# Shaping a Nanobody Against a DUF2795 Protein

A valine at the very end of the target's chain gave this site a distinctive feature: a branched, nonpolar side chain on a terminal loop, near helices rich in glutamate. The target was a DUF2795 domain-containing protein from a Chloroflexota bacterium, and the binder was a nanobody.

Target sequence: MLPRAEPKDWEEILELLEFPASLSEIMKRARDIGGIDHEVHEIIGRLPRDRYDSLEDFLKDIRKTYLADGIAPDKFPV

Starting nanobody: QVQLQESGGGLVQPGGSLRLSCAASGTIDSLRTAGWYRQAPGKERELVASIIGRRLISYAESVEGRFTISRDNVKNTLYLQMNSLKPEDTAMYYCRDSYSNSWGQGTQVTVSS

Predicted starting complex, target first:
Amino acid sequence: MLPRAEPKDWEEILELLEFPASLSEIMKRARDIGGIDHEVHEIIGRLPRDRYDSLEDFLKDIRKTYLADGIAPDKFPV
Amino acid sequence: QVQLQESGGGLVQPGGSLRLSCAASGTIDSLRTAGWYRQAPGKERELVASIIGRRLISYAESVEGRFTISRDNVKNTLYLQMNSLKPEDTAMYYCRDSYSNSWGQGTQVTVSS
């Protein structure tokens, strides 16, 4: 199984985030930018924590969400 | 298809340092989103450090403060400077280019006490 989002689709939102941030702030930022990939929106909306203290913590949960969706680690876009 | 070649591994004492290199060939702008992974015997492959896009850098908690990832865009080469090495850093280290999903063959790092 392969992700639909490409590395560039994740870069678009990641480069604009500042941490610490709540999940709701991150989701609002994604909506405000416009044109963010649909899968990126869907993954972020399913993250388990309501607050992220660092980029590393955020990326860790994104990767776990891809794993739960059946994406092998060697296929992660991030 | 990008081809990746790791080098710089070896045997080192605890507290020592190594610098890993990953040379990319085959396409321009390789290693834009790229990282170093490692796999110890009997364990799953894990992300050690990554560069995402232009300047976003992420480290595994276990290596933060000791390892430094960097990229030379002219040489199209990814580096991992590993300082203060510990026995638990012993693993095969792999370079990955996320855009092409290409992997190198790996370079062995052994930290023996």

Every structure and every effect on binding described here was computed, and none was measured. Residues were numbered sequentially along each chain, without an antibody numbering scheme. In each round, swaps were made in the template, meaning the best design up to that point.

## Round 1: G53→Y

Tyrosine replaced glycine in the binder's CDR2 loop. The starting design could not be placed reliably on the target, so G53 had no known partners. The predicted affinity of the variant, set against the template, came out behind. Its placement was also uncertain, leaving no contacts to explain the decline, and the swap was dropped.

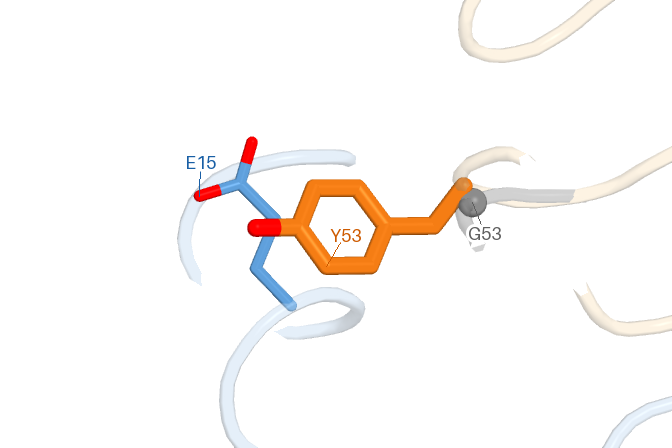
G53→Y near target E15, with the old binder laid onto the new pose, the old residue in gray, the new one in orange and the target's in blue. Dashes in these pictures mark polar contacts in a single prediction; the description keeps to bonds found in a majority of the models.

## Round 2: G53→N

The same glycine, still without assigned contacts, became the polar residue asparagine. In simulations of the complex, this variant was predicted to bind less favorably than the template. Again no dependable binding arrangement emerged, so the cause stayed unknown and the starting design was kept.

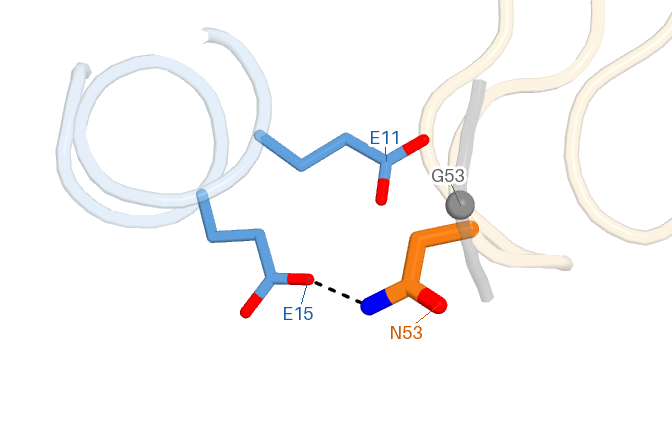
G53→N beside target E11 and E15.

## Round 3: G53→A + S58→A

Two CDR2 residues, neither with established partners, became alanine. Together the swaps produced far tighter predicted binding, and the variant became the template.

The complex now took a definite shape, with binder A53 resting against target E11 and E15, and binder A58 against target E56. Glutamate has a nonpolar stem beneath its charged tip, which may have suited the small methyl groups. This round alone could not divide the credit between the swaps.

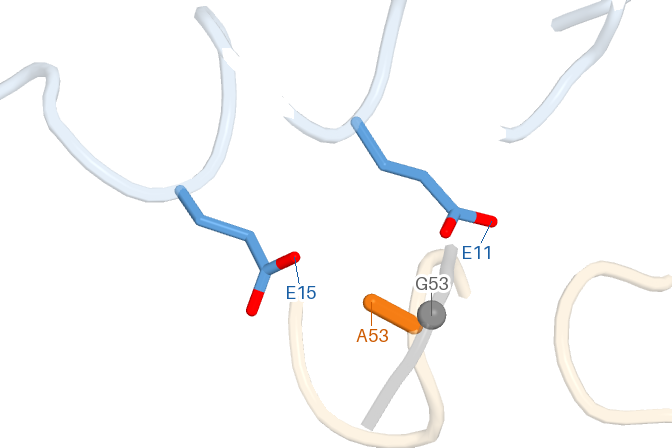
G53→A beside target E11 and E15.

## Round 4: I52→Y

Tyrosine replaced I52 of CDR2, which had nestled against target L14, L59 and V78. The variant's computed affinity fell far behind that of the template, and isoleucine stayed. The model no longer settled on a trustworthy arrangement, so contacts could not show why the larger ring fared poorly in this design.

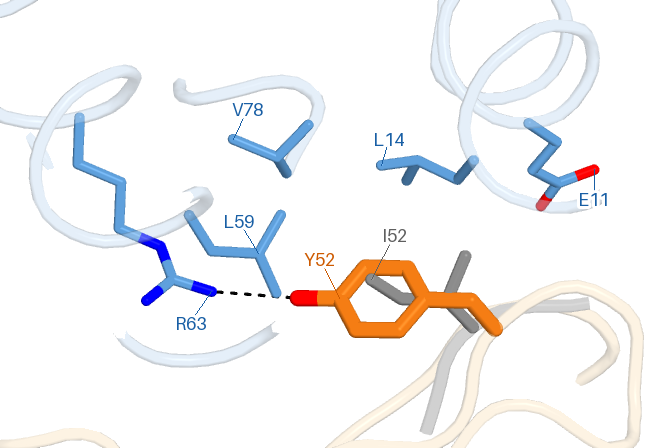
I52→Y among target E11, L14, L59, R63 and V78.

## Round 5: Y99→R

Arginine replaced Y99 in CDR3, which had lain against target P7, K8 and E11 and hydrogen-bonded to E11. The variant was predicted to bind far less favorably than the template and was set aside.

R99 kept the P7 contact and formed a salt bridge with E11, but stopped packing against K8 and E11. Binder I52 also lost target V78, and binder A53 lost E11. An added charge pair apparently could not repay the lost packing.

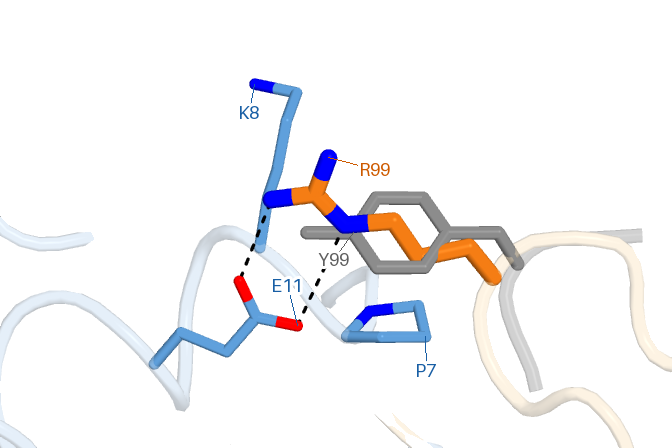
Y99→R with target P7, K8 and E11.

## Round 6: A53→G

Binder A53, which touched target E11 and E15, reverted to glycine while A58 stayed in place. The swap produced looser predicted binding, so alanine was retained.

Glycine only grazed the two glutamates, and contacts disappeared between binder I52 and target V78 and between binder S98 and target P7. This reversal isolated a contribution from the A53 methyl group, which probably filled a small gap or steadied the loop.

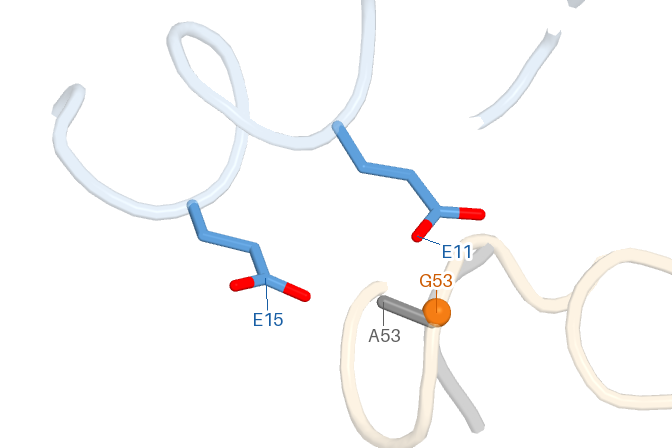
A53→G next to target E11 and E15.

## Round 7: A53→H

Histidine took the place of the same alanine against target E11 and E15. Predicted affinity came out far behind that of the template, which stood unchanged. The variant could not be positioned with confidence. Taken with the tyrosine, asparagine and glycine results, this suggested room for a methyl group and little more.

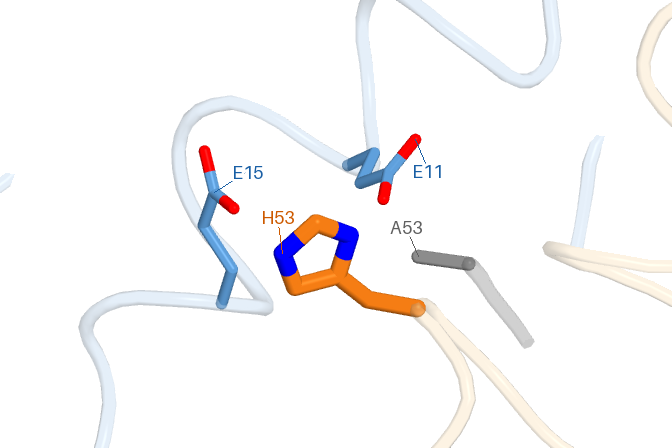
A53→H next to target E11 and E15.

## Round 8: I57→T

Threonine replaced I57, a CDR2 residue that only brushed target L55 and E56. In simulations, the variant was predicted to bind about as favorably as the template, and the swap was not adopted.

T57 remained just as peripheral, which probably explained the tolerance. A salt bridge between binder R55 and target E15 vanished without an evident net cost.

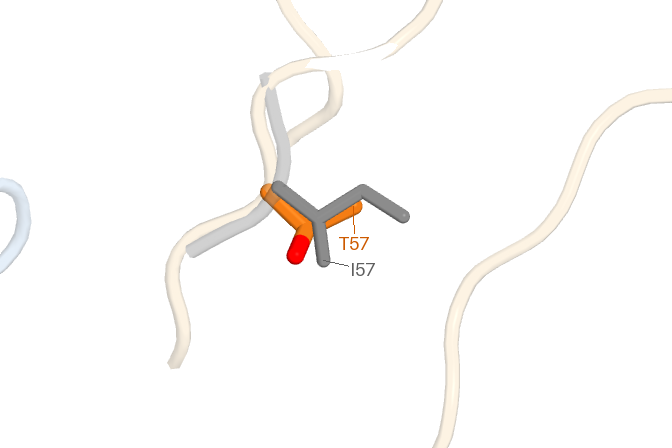
I57→T, with no target residue near enough to be drawn.

## Round 9: I52→D

Aspartate replaced binder I52 at its contact with target L14, L59 and V78. The swap produced far looser modelled binding and was discarded. No reliable complex remained. A likely reason was the cost of stripping water from a carboxylate to seat it among nonpolar side chains.

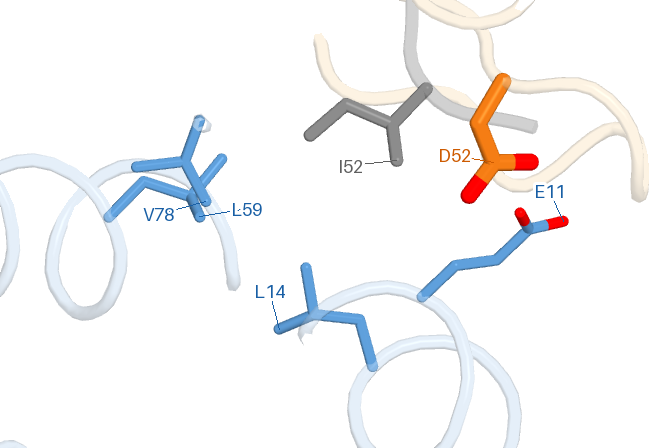
I52→D among target E11, L14, L59 and V78.

## Round 10: A53→E + Y99→K

Glutamate replaced binder A53, which touched target E11 and E15, and lysine replaced binder Y99, which touched target P7, K8 and E11. The variant's predicted affinity trailed the template's by a wide margin, and neither swap was kept.

Its position on the target was unresolved. E53 might have repelled the target's glutamates, and K99 might have sacrificed the ring's packing, but the two effects could not be separated.

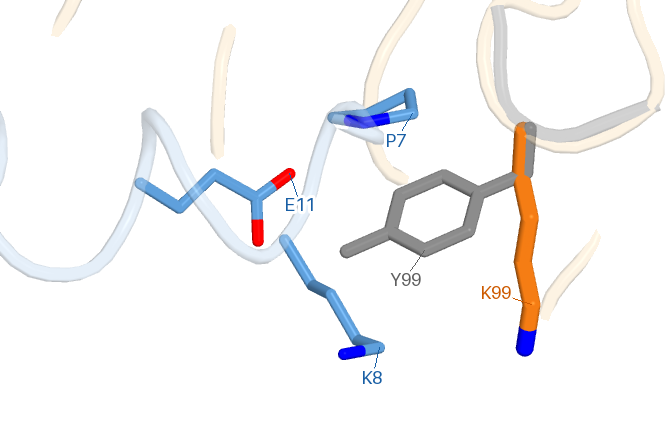
Y99→K with target P7, K8 and E11, the variant laid onto the earlier design's pose.

## Round 11: S98→F

Phenylalanine replaced S98 of CDR3, which had rested on target P7. In simulations of the complex, the variant was predicted to bind more favorably, and it became the template, carrying A53, A58 and F98.

The ring lay against P77 and V78 at the end of the target's chain. It probably helped by covering nonpolar surface that serine was too short to reach.

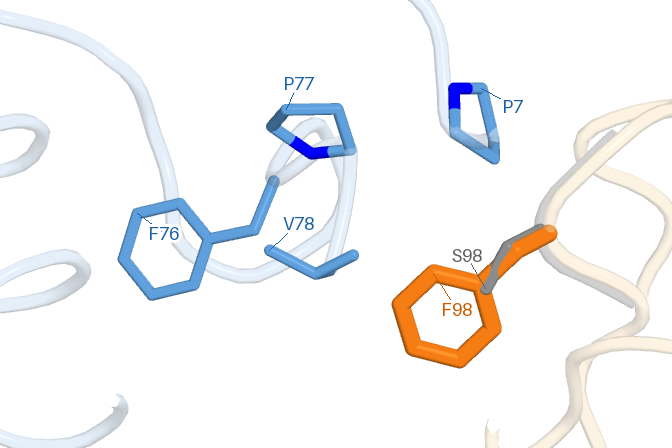
S98→F with target P7, F76, P77 and V78.

## Round 12: F98→R

Binder F98, seated on target P77 and V78, was changed to arginine. Compared with the template, this produced far looser predicted binding, and phenylalanine stayed. The variant had no well-defined placement. Arginine offered length, but its charged tip was presumably a poor partner for proline and valine.

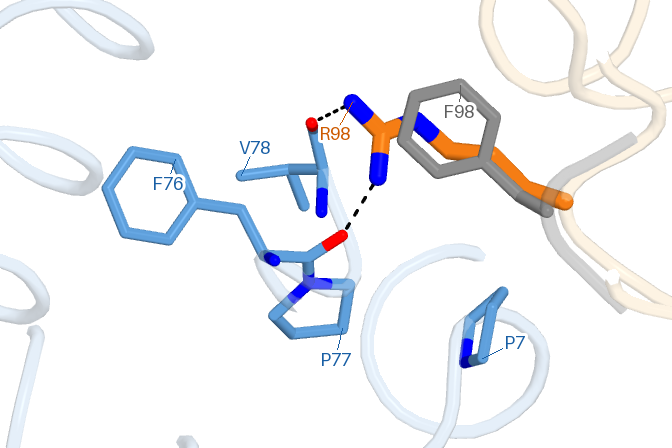
F98→R with target P7, F76, P77 and V78.

## Round 13: F98→T

Threonine replaced the same ring at target P77 and V78. The computed affinity came out behind that of the template, which was kept. T98 touched target P7 and P77 but lost V78, consistent with a preference for a nonpolar side chain large enough to reach the terminal valine.

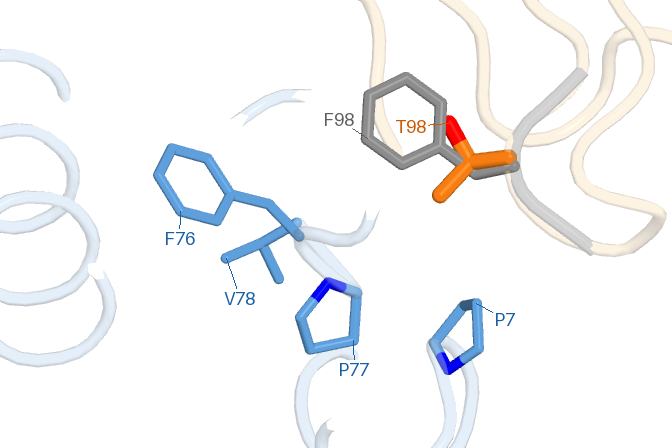
F98→T with target P7, F76, P77 and V78.

## Round 14: Y99→V

Valine replaced binder Y99, which spanned target P7, K8 and E11 and hydrogen-bonded to the last of these. From the modelled complex, the variant was expected to bind less favorably than the template, and it was not carried forward.

V99 held only P7, although binder A58 gained a contact with target L55. As with arginine, the result suggested that tyrosine's value lay in combining a broad ring with a hydrogen-bonding hydroxyl.

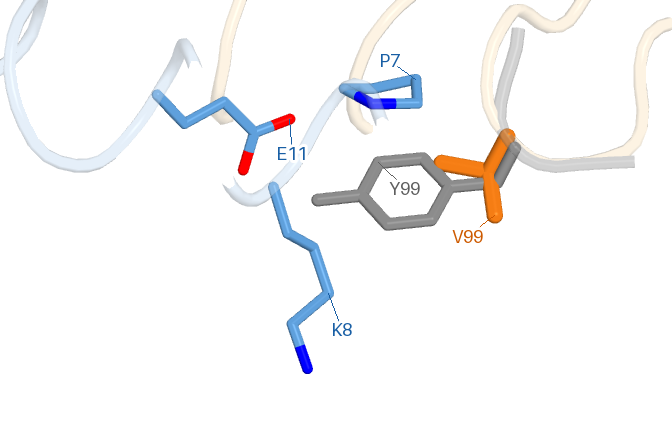
Y99→V beside target P7, K8 and E11.

## Round 15: A58→H

Histidine replaced A58 in CDR2, where the methyl group met target E56. The swap produced far weaker predicted binding, so alanine remained. No credible arrangement was available to inspect, but the ring may have been too bulky to sit so close to the target's helix.

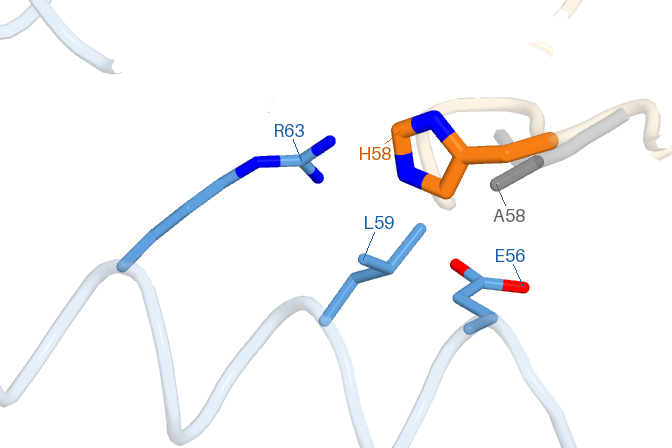
A58→H near target E56, L59 and R63.

## Round 16: R96→Q

Glutamine replaced R96 of CDR3, which had hydrogen-bonded to the backbone of target D74 and F76. Set against the template, the variant's predicted affinity came out far behind, and arginine was retained.

The binder's placement became uncertain. Glutamine can also donate hydrogen bonds, but being shorter and uncharged, it probably could not hold both backbone sites as arginine had.

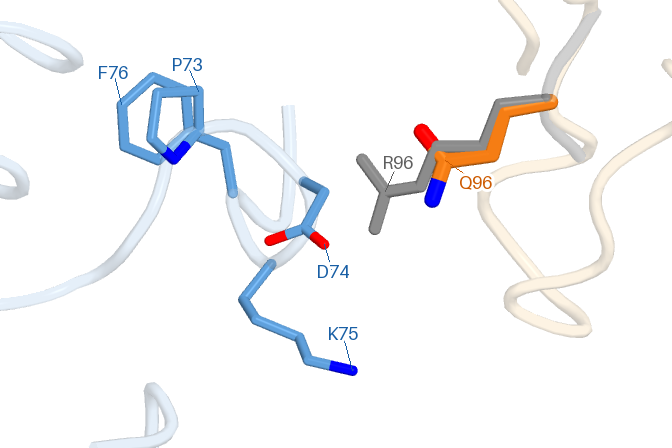
R96→Q with target P73, D74, K75 and F76, the variant laid onto the earlier design's pose.

## Round 17: I52→Y

Tyrosine again replaced binder I52, which in the current template touched target E11, L14, L59 and V78. In simulations, the variant was predicted to bind more favorably, and it became the new template.

Y52 gave up E11, kept the three nonpolar partners and added a hydrogen bond to target R63. Elsewhere, binder A58 gained target L55, binder N101 hydrogen-bonded to the backbone of target D74, and binder R32 lost a salt bridge with target E15.

The same swap had fared very poorly in round 4, and the two templates differed only by S98→F. Since F98 and Y52 both touched target V78, the phenylalanine may have stabilized an arrangement in which tyrosine could fit.

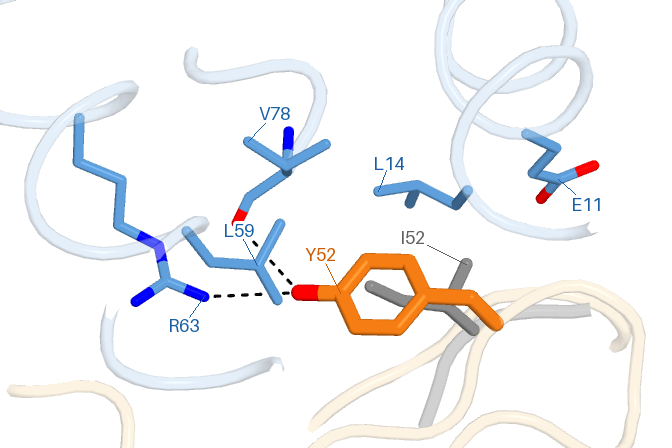
I52→Y surrounded by target E11, L14, L59, R63 and V78.

## The resulting design

The best design overall carried I52→Y + G53→A + S58→A + S98→F. It was predicted to bind far better than the starting nanobody, through a confidently modelled interface.

Final sequence: QVQLQESGGGLVQPGGSLRLSCAASGTIDSLRTAGWYRQAPGKERELVASIYARRLIAYAESVEGRFTISRDNVKNTLYLQMNSLKPEDTAMYYCRDFYSNSWGQGTQVTVSS

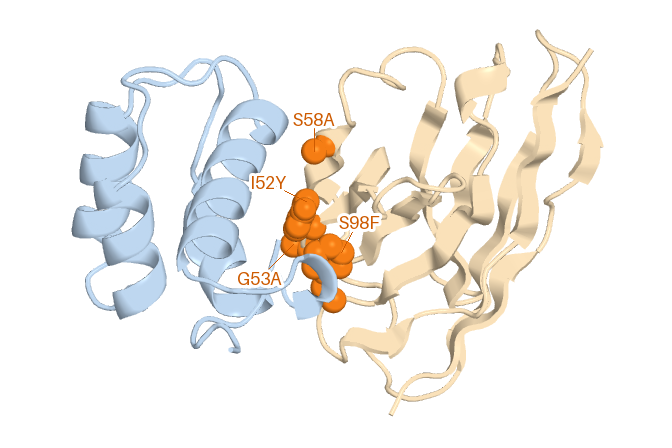
The whole final complex, with the target in pale blue, the binder in pale orange and the side chains that differ from the start as orange spheres.

## What the target favored

The predictions favored large, uncharged side chains over the target's nonpolar surface. Binder F98 covered target P7, P77 and V78 in the final complex, while binder Y52 covered L14, L59 and V78 and reached R63. Tyrosine outdid isoleucine at position 52 only with F98 present, so a swap rejected in one template could deserve another test in a later one.

Close to the target's helices, the predictions favored alanine at binder positions 53 and 58, although the benefit of A58 over serine was never tested alone. They also favored keeping Y99, for its packing and its hydrogen bond to target E11, and R96, for its hold on the target's backbone. Position 57 tolerated threonine.

Several binder residues that were never varied completed the modelled interface. R32 and R55 formed salt bridges with target E11 and E15, respectively, T33 hydrogen-bonded to E11, L56 lay against L14 and E15, and N101 and W103 engaged D74.

The computed results argued against bulk at binder positions 53 and 58, glycine at 53, charge at 52 and 98, and shorter side chains at 96, 98 and 99. Even on this glutamate-rich target, they favored close-fitting aromatic rings in CDR3 over added positive charge.